Client: The target is L-threonylcarbamoyladenylate synthase from Desulfobulbales, and the binder is a nanobody. Numbering runs sequentially along each chain.
Target sequence: MLCSASDPAALSEAAQLLRKGGLVAFPTETYYGLGVDPFNAEALQRLFSVKQRQPDKPVLVLVAEQGQVVQLAAEVPAVFSRLMTSFWPGPLTLVFPGRPTLPPLLTGGTGNIGIRQSPHPLASQLLHSFGGPITATSANRSGAPPATTAAEIQESLALKLI
Starting nanobody, the first parent sequence: QVQLQESGGGLVQAGGSLRLSCAVSGSILSIIIIDWYRQAPGKQRELVASLLGRGRTNYADSVKGRFTITRDNAKNTVYLQMNSLKPEDTAVYYCHAIRLGGKKGVRPEKYWGQGTQVTVSS

Modelled complex:
């Protein structure tokens, strides 16, 4: 389904799909990003399968609010708190030690997690509607051109466009 | 100030069940993460269950499907239901909580209970 990102029904439907372990395509600065619930190991497996992505690469996670960082990070150093306060929302990605129960696919087996509070207004609206962190990677198979139609995205598995 | 007090530990046979309680002094609503950790003799403390924002739960692989974390906001209490217990679950179980403080609420404030012993006999 292809809807305006400001459509409340489309945002609500995408959030519900994420809660059920689905994949959602959402707008980014240049191309659609793919998101799943970062705490759902099965959803992460589906994401890696769809992307044909190497499992040793950590996946960026976006947060709606800075307070959500502790759901992912085991520690928040004082210097990181100052960086978050000064530069977020913004393009700065900070790498934290991850909480031990994070799925290994999320951290690429490194034990670390990259987190950003995205300044993109459409991504922020989705994150708030979902009520938690969402992964972010490009919405295309590795080495394939970006998707340009709803049919192309639907073929890559139950993706939800916003 | 938050204080945590665990109860409900004891001796149980393998295959049995036990429910731990963690009483929270002060407002449980100010707590954004509630964890259960355990520490077996000679081992490091390990995270076994977490209750995150909006009711999301996470579990260590060793306890998935057997343990359930819940909270009762009216009673200011968090529970860990432990089913199908194994001798390997023998440990001191600790309640742990995180509240956010500081500017913009990003500085974690961590609180620990004193622990409750769980012993699973074979």
């Amino acid at each position: 389904m292809l809807c305006s990102a400001s459509d409340p029904a489309a945002l609500s439907e995408a959030a519900q799909l994420l809660r059920k372990g689905g994949l959602v395509a959402f707008p980014t600065e240049t191309y659609y990003g793919l998101g799943v619930d970062p705490f759902n190991a099965e959803a992460l497996q589906r994401l890696f399968s769809v992307k044909q992505r190497q499992p040793d690469k950590p996946v960026l996670v976006l947060v709606a609010e800075q307070g959500q960082v502790v759901q992912l990070a085991a520690e928040v150093p004082a210097v990181f708190s100052r960086l978050m306060t000064s530069f977020w929302p913004g393009p700065l990605t900070l790498v934290f030690p991850g909480r031990p129960t994070l799925p290994p696919l999320l951290t690429g087996g490194t034990g670390n997690i990259g987190i950003r509070q995205s300044p993109h207004p459409l991504a922020s609206q989705l994150l708030h509607s979902f009520g938690g962190p969402i992964t972010a990677t490009s919405a295309n198979r590795s080495g394939a051109p970006p998707a340009t139609t709803a049919a192309e995205i639907q073929e890559s598995l139950a993706l939800k466009l916003i | 100030q938050v204080q945590l007090q665990e109860s409900g530990g004891g001796l149980v046979q393998a295959g049995g069940s036990l429910r731990l309680s963690c009483a929270v002094s002060g407002s449980i609503l100010s707590i954004i993460i509630i964890d259960w950790y355990r520490q077996a003799p000679g081992k490091q403390r390990e995270l076994v269950a977490s209750l995150l924002g909006r009711g999301r739960t996470n579990y260590a692989d060793s306890v998935k499907g057997r343990f359930t974390i819940t909270r009762d906001n009216a009673k200011n209490t968090v529970y860990l239901q432990m089913n199908s217990l194994k001798p390997e679950d023998t440990a001191v179980y600790y309640c742990h909580a995180i509240r956010l403080g500081g500017k913009k609420g990003v500085r974690p404030e961590k609180y620990w209970g004193q622990g409750t012993q769980v012993t699973v006999s074979s």
Every structure and binding effect discussed here comes from computer modelling of the complex, not from measurement. The first candidate carries I32V in CDR1 with L100H and V106I in CDR3. What do the original residues touch, and what is predicted?

Consultant: In the parent sequence, I32 packs against the target's V70, L100 against the target's G67 and V70, and V106 against the target's Q66. Together the three mutations are predicted to be tolerated, with binding about unchanged, so the parent sequence stays as it is. V32 makes only slight contact with V70, H100 keeps G67 but loses V70, and I106 has no lasting contact. The binder's I98 now packs on V70, which may offset part of the loss.

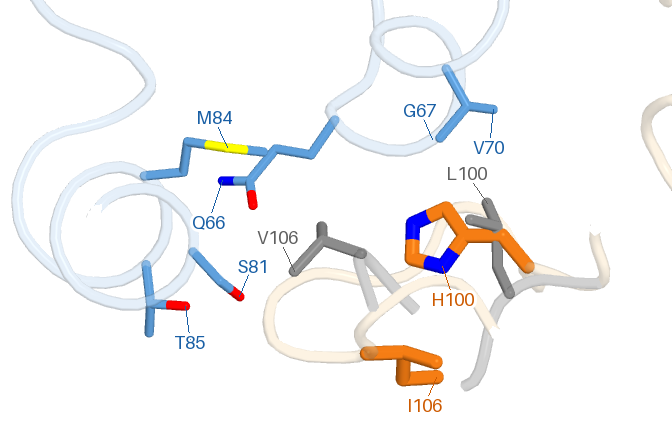
V106I and L100H near target residues Q66, G67, V70, S81, M84 and T85, with old side chains gray, new ones orange and the target's residues blue. Throughout, dashed lines are the polar contacts of just the one model drawn; the text counts only contacts that most of the models share.

Client: Next is L52V in CDR2 together with K104V in CDR3. L52 packs on the target's F39, and K104 lies against the target's T85. How does this pair fare?

Consultant: It is expected to be a weaker binder, and the parent sequence is kept. The model gives no reliable placement for either valine, so new contacts can't be described. Both replacements are shorter, which probably costs reach toward F39 and T85, but this pair can't say which mutation matters more.

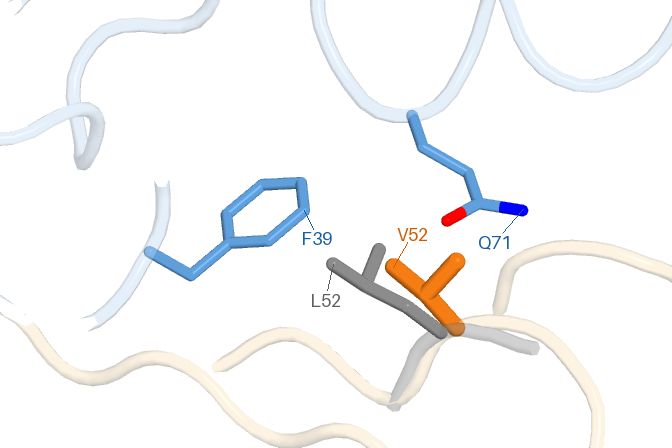
L52V laid onto the earlier design's pose, near target residues F39 and Q71.

Client: The next candidate has K104V alone. The lysine's contact is the same one, with the target's T85. What does the prediction say?

Consultant: K104V is predicted to diminish binding strongly, so the parent sequence again goes forward unchanged. The position of V104 is too uncertain to assign contacts. Since nothing else changes, the predicted loss belongs to this mutation. Valine lacks lysine's length and positive charge, and losing one or both is the likely reason.

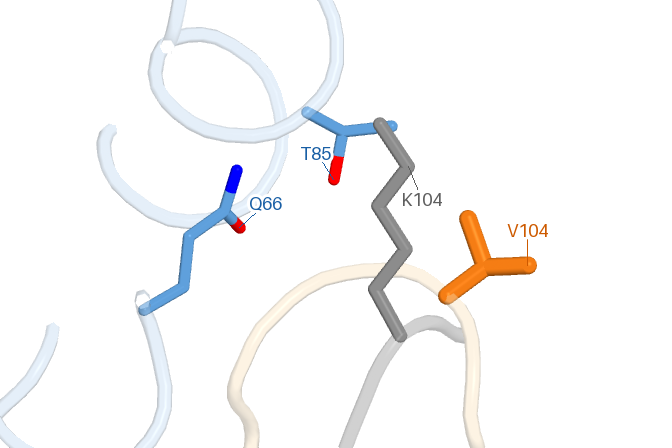
K104V near target residues Q66 and T85.

Client: Now D35Y in CDR1, R54H in CDR2 and L100M in CDR3. What are the three original residues doing?

Consultant: D35 forms a salt bridge with the target's R99. R54 packs on the target's G131 and its side chain hydrogen-bonds to that residue's backbone. L100 packs on the target's G67 and V70. The predicted effect of the trio is negative, and the parent sequence stays. None of the new side chains is placed dependably. Tyrosine has no negative charge to pair with R99, a plausible contributor, though the mutations aren't separated here.

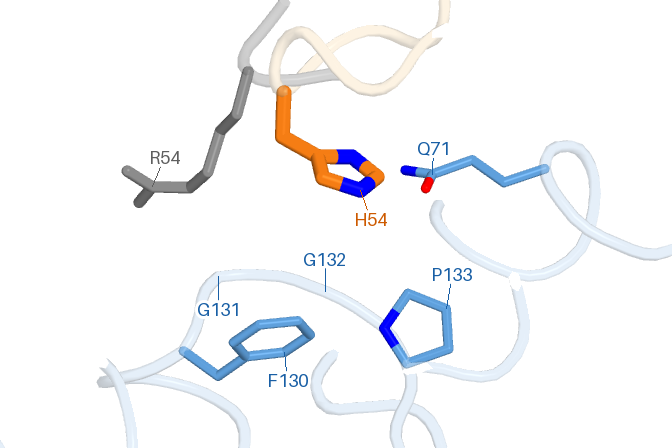
R54H laid onto the earlier design's pose, near target residues Q71, F130, G131, G132 and P133.

Client: Another CDR3 candidate combines L100H, K104V and V106I. Before the change, L100 packs on the target's G67 and V70, K104 on T85, and V106 on Q66. Does the combination help?

Consultant: The modelled interface deteriorates, and the parent sequence remains in place. The predicted poses of H100, V104 and I106 are all unclear. L100H and V106I are tolerated alongside I32V, while K104V alone is predicted to be damaging, so the loss of lysine is a reasonable suspect, not a proven one.

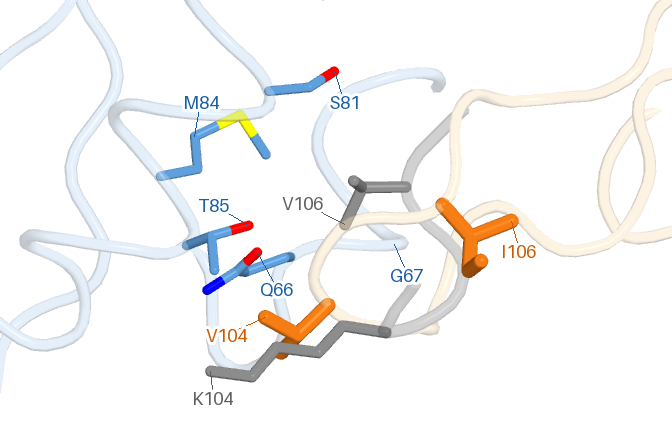
K104V and V106I near target residues Q66, G67, S81, M84 and T85.

Client: What about R56E in CDR2 with V106N and P108L in CDR3?

Consultant: R56 forms a salt bridge with the target's D37 and packs on the target's F39. V106 packs on Q66, and P108 lies against V70 and V76, all three on the target. This candidate is predicted to be severely damaging, and the parent sequence is retained. The model leaves all three replacements without a trustworthy placement. R56E would set a negative charge near the negative D37, so repulsion is a likely contributor, but the shares of V106N and P108L remain unknown.

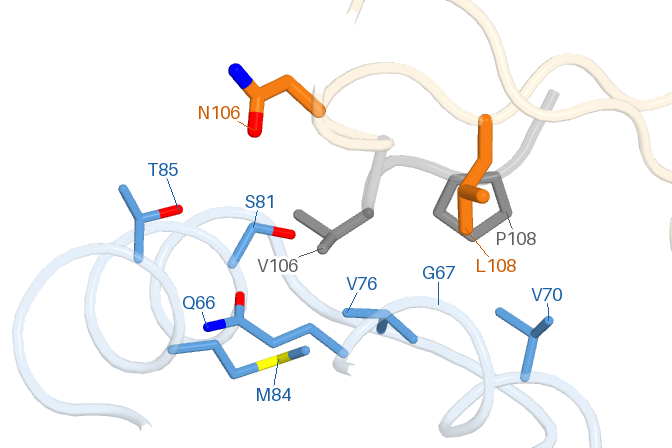
V106N and P108L laid onto the earlier design's pose, near target residues Q66, G67, V70, V76, S81, M84 and T85.

Client: The following candidate pairs N58H in CDR2 with V106I in CDR3. N58 has only slight contact with the target's F39 and T101, while V106 packs on the target's Q66. What happens?

Consultant: The pair is predicted to boost binding, and it becomes the new parent sequence. H58 now packs on T101, I106 keeps the contact with Q66, and the binder's L52 gains one with the target's Q71. Both new side chains are larger than the old ones and may fill more of the interface. Credit belongs to the pair, since neither mutation is tested alone.

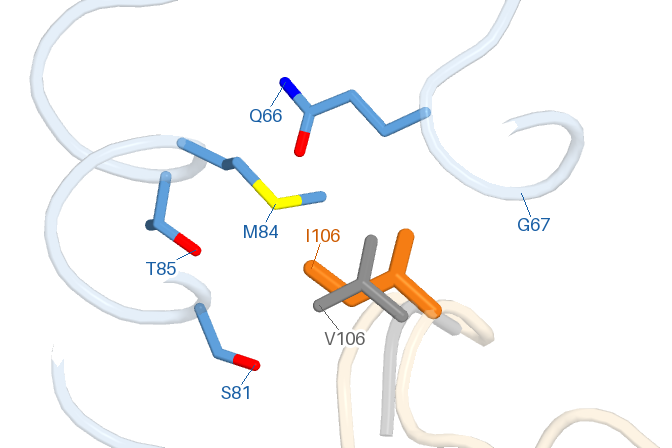
V106I near target residues Q66, G67, S81, M84 and T85.

Client: From that parent sequence, the next candidate has I33S in CDR1, H58N in CDR2 and K104P in CDR3. What is at stake?

Consultant: I33 packs on the target's V70 and R99, H58 on T101, and K104 on T85. The candidate is expected to be a much weaker binder, and the parent sequence does not change. No new contacts can be read with confidence. Serine is smaller and more polar than isoleucine, so it probably covers V70 poorly, while proline lacks lysine's charge. The three effects can't be separated.

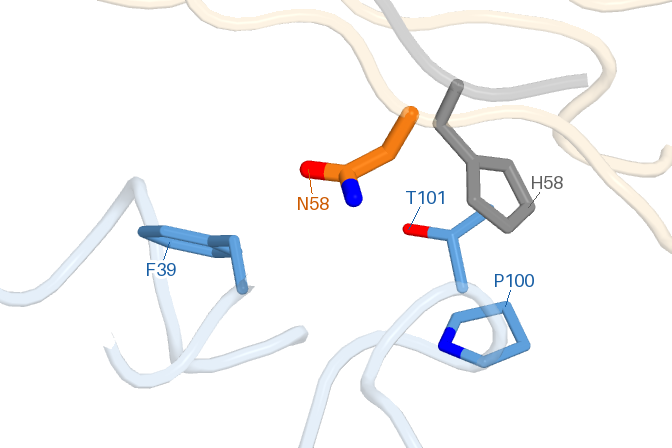
H58N near target residues F39, P100 and T101.

Client: Then D35Q in CDR1, with K104S and K110F in CDR3. D35 has its salt bridge with the target's R99, and K104 packs on the target's T85. What does K110 contribute?

Consultant: Its side chain hydrogen-bonds to the backbone of the target's A74 and forms a salt bridge with the target's E75. The three mutations together are predicted to diminish binding greatly, leaving the parent sequence as it was. The model cannot settle the new side chains. All three replacements are uncharged, so lost charge pairing with R99 and E75 is a likely part of the problem.

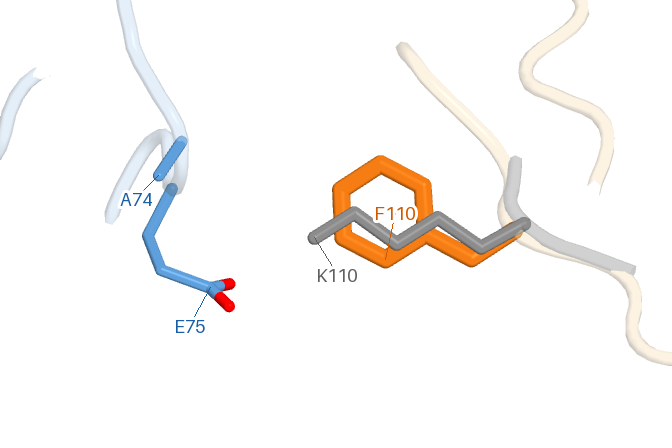
K110F laid onto the earlier design's pose, near target residues A74 and E75.

Client: K104V comes back, this time with P108V, also in CDR3. K104 touches the target's T85, and P108 packs on the target's V70 and V76. Is the pair predicted to be advantageous?

Consultant: No, it is predicted to be damaging, and the parent sequence is kept. V108 holds the contacts with V70 and V76, whereas V104 has no stable contact with the target. That points toward the missing lysine as the likelier cause, although P108V is not tested by itself.

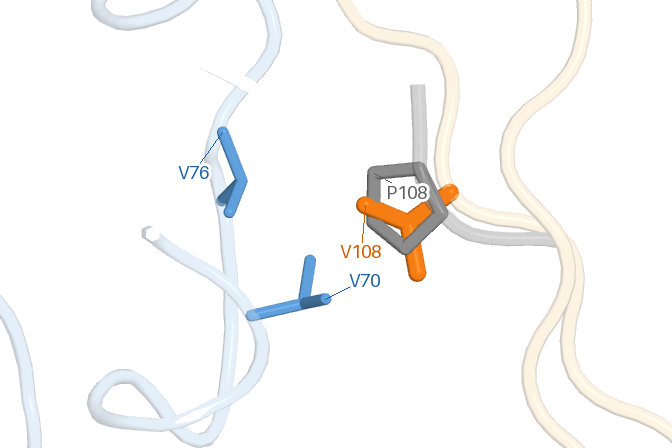
P108V near target residues V70 and V76.

Client: And L100H with K104V, both in CDR3?

Consultant: L100 packs on the target's G67 and V70, and K104 on the target's T85. The modelled interface deteriorates sharply, so the parent sequence holds. Neither H100 nor V104 has a dependable pose. Histidine is more polar than leucine and may suit V70 less well, and the lysine's reach and charge are gone as well. The pair doesn't divide the blame.

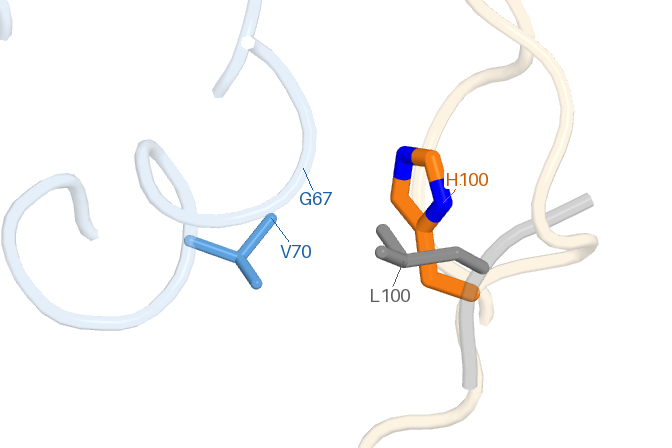
L100H near target residues G67 and V70.

Client: The next candidate joins I32V in CDR1, R54S in CDR2 and P108V in CDR3. I32 packs on the target's V70, and P108 on V70 and V76. Does R54 touch anything in the current parent sequence?

Consultant: Nothing steadily. The three mutations together are predicted to be advantageous, and the candidate becomes the parent sequence. V108 keeps V70 and V76, V32 grazes V70, and S54 has no lasting contact. The binder's L52 even loses its packing on the target's F39. The contacts therefore don't explain the gain, and no single mutation can claim it.

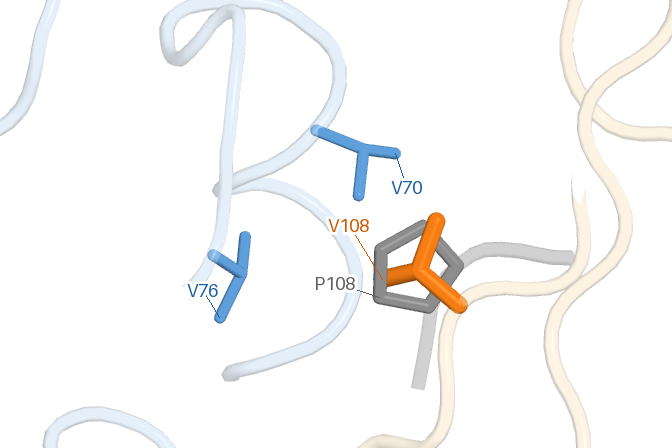
P108V near target residues V70 and V76.

Client: Now G101L alone, in CDR3. G101 has no steady contact with the target. Can a change there matter?

Consultant: It is predicted to boost binding, and G101L joins the parent sequence. L101 itself has no steady contact with the target either. Instead, the backbone of the binder's G105 gains hydrogen bonds to the target's Q66 and T85, while L100 loses its packing on V70. Leucine is less flexible than glycine, so it may favor a more suitable loop shape, an indirect effect the contacts can only suggest.

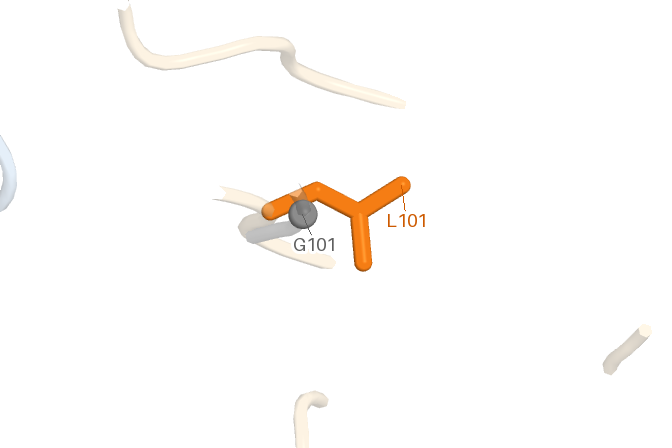
G101L, with no target residue close enough to be drawn.

Client: Next, I33F alone in CDR1. I33 packs on the target's V70 and R99. Does an aromatic ring suit that spot?

Consultant: The prediction says it doesn't: I33F is expected to be a far weaker binder, and the parent sequence stands. The model doesn't place F33 reliably. Phenylalanine is bulkier than isoleucine, so it may not fit the space beside V70 and R99.

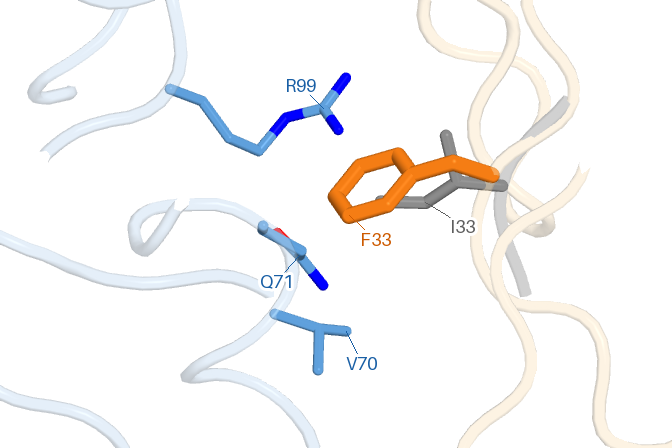
I33F laid onto the earlier design's pose, near target residues V70, Q71 and R99.

Client: And I33M alone, at the same position and with the same starting contacts?

Consultant: The predicted effect is negative, though less severe than for I33F, and the parent sequence is unchanged. M33 still packs on V70 and R99, and the binder's H58 even gains contact with the target's F39. The contact list doesn't account for the loss. Methionine's longer, more flexible side chain may simply fit less well.

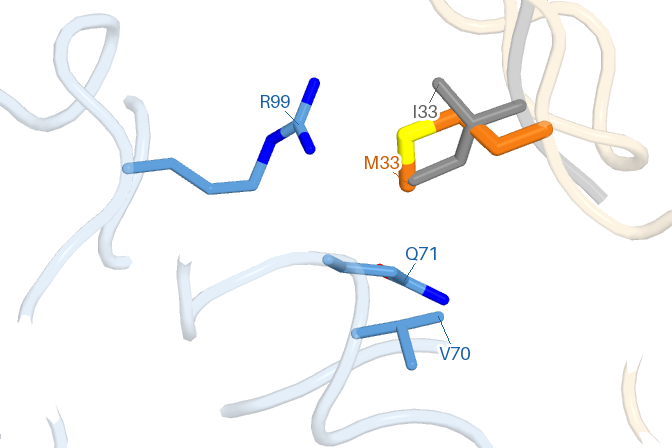
I33M near target residues V70, Q71 and R99.

Client: Which sequence comes out best overall?

Consultant: The parent sequence that already carries G101L. Relative to the starting nanobody it has I32V, R54S, N58H, G101L, V106I and P108V, and it is predicted to be a much stronger binder.
Best nanobody: QVQLQESGGGLVQAGGSLRLSCAVSGSILSIVIIDWYRQAPGKQRELVASLLGSGRTHYADSVKGRFTITRDNAKNTVYLQMNSLKPEDTAVYYCHAIRLLGKKGIRVEKYWGQGTQVTVSS

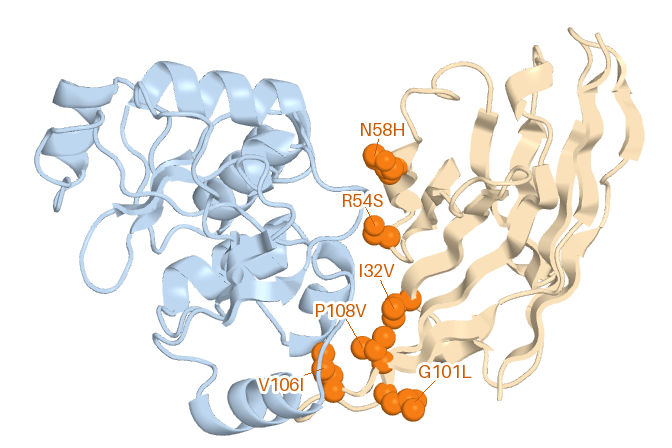
The whole final complex, with the target pale blue, the binder pale orange and the side chains that differ from the start shown as orange spheres.

Client: What does this target want from a binder?

Consultant: The predictions favor a greasy center with charged partners around it. At position 33, isoleucine against the target's V70 and R99 is best supported: F and M each lose alone, and S appears in a losing combination. At 106 and 108, the best design uses I and V. I106 packs on Q66, G67, V76 and M84, and its backbone hydrogen-bonds to S81; V108 packs on V70 and V76. Their separate contributions remain untested.

For charge, keep D35 facing R99, R56 facing D37, and K110 near A74 and E75. Every replacement tried at these positions sits in a losing combination, so the advice is sensible but not isolated. Keep K104 too: K104V is damaging alone, and V, S and P all appear in losing candidates. Its contact with T85 is absent from the best design's main contacts, so its exact role there is unclear.

H58 against T101 is favored, with credit shared with I106. Position 54 can apparently take a small serine, at least alongside I32V and P108V. L101 helps without steady contact, a reminder that loop residues can matter indirectly. Avoid bulk at 33, lost or reversed charge at 35, 56 and 110, and short, uncharged side chains at 104.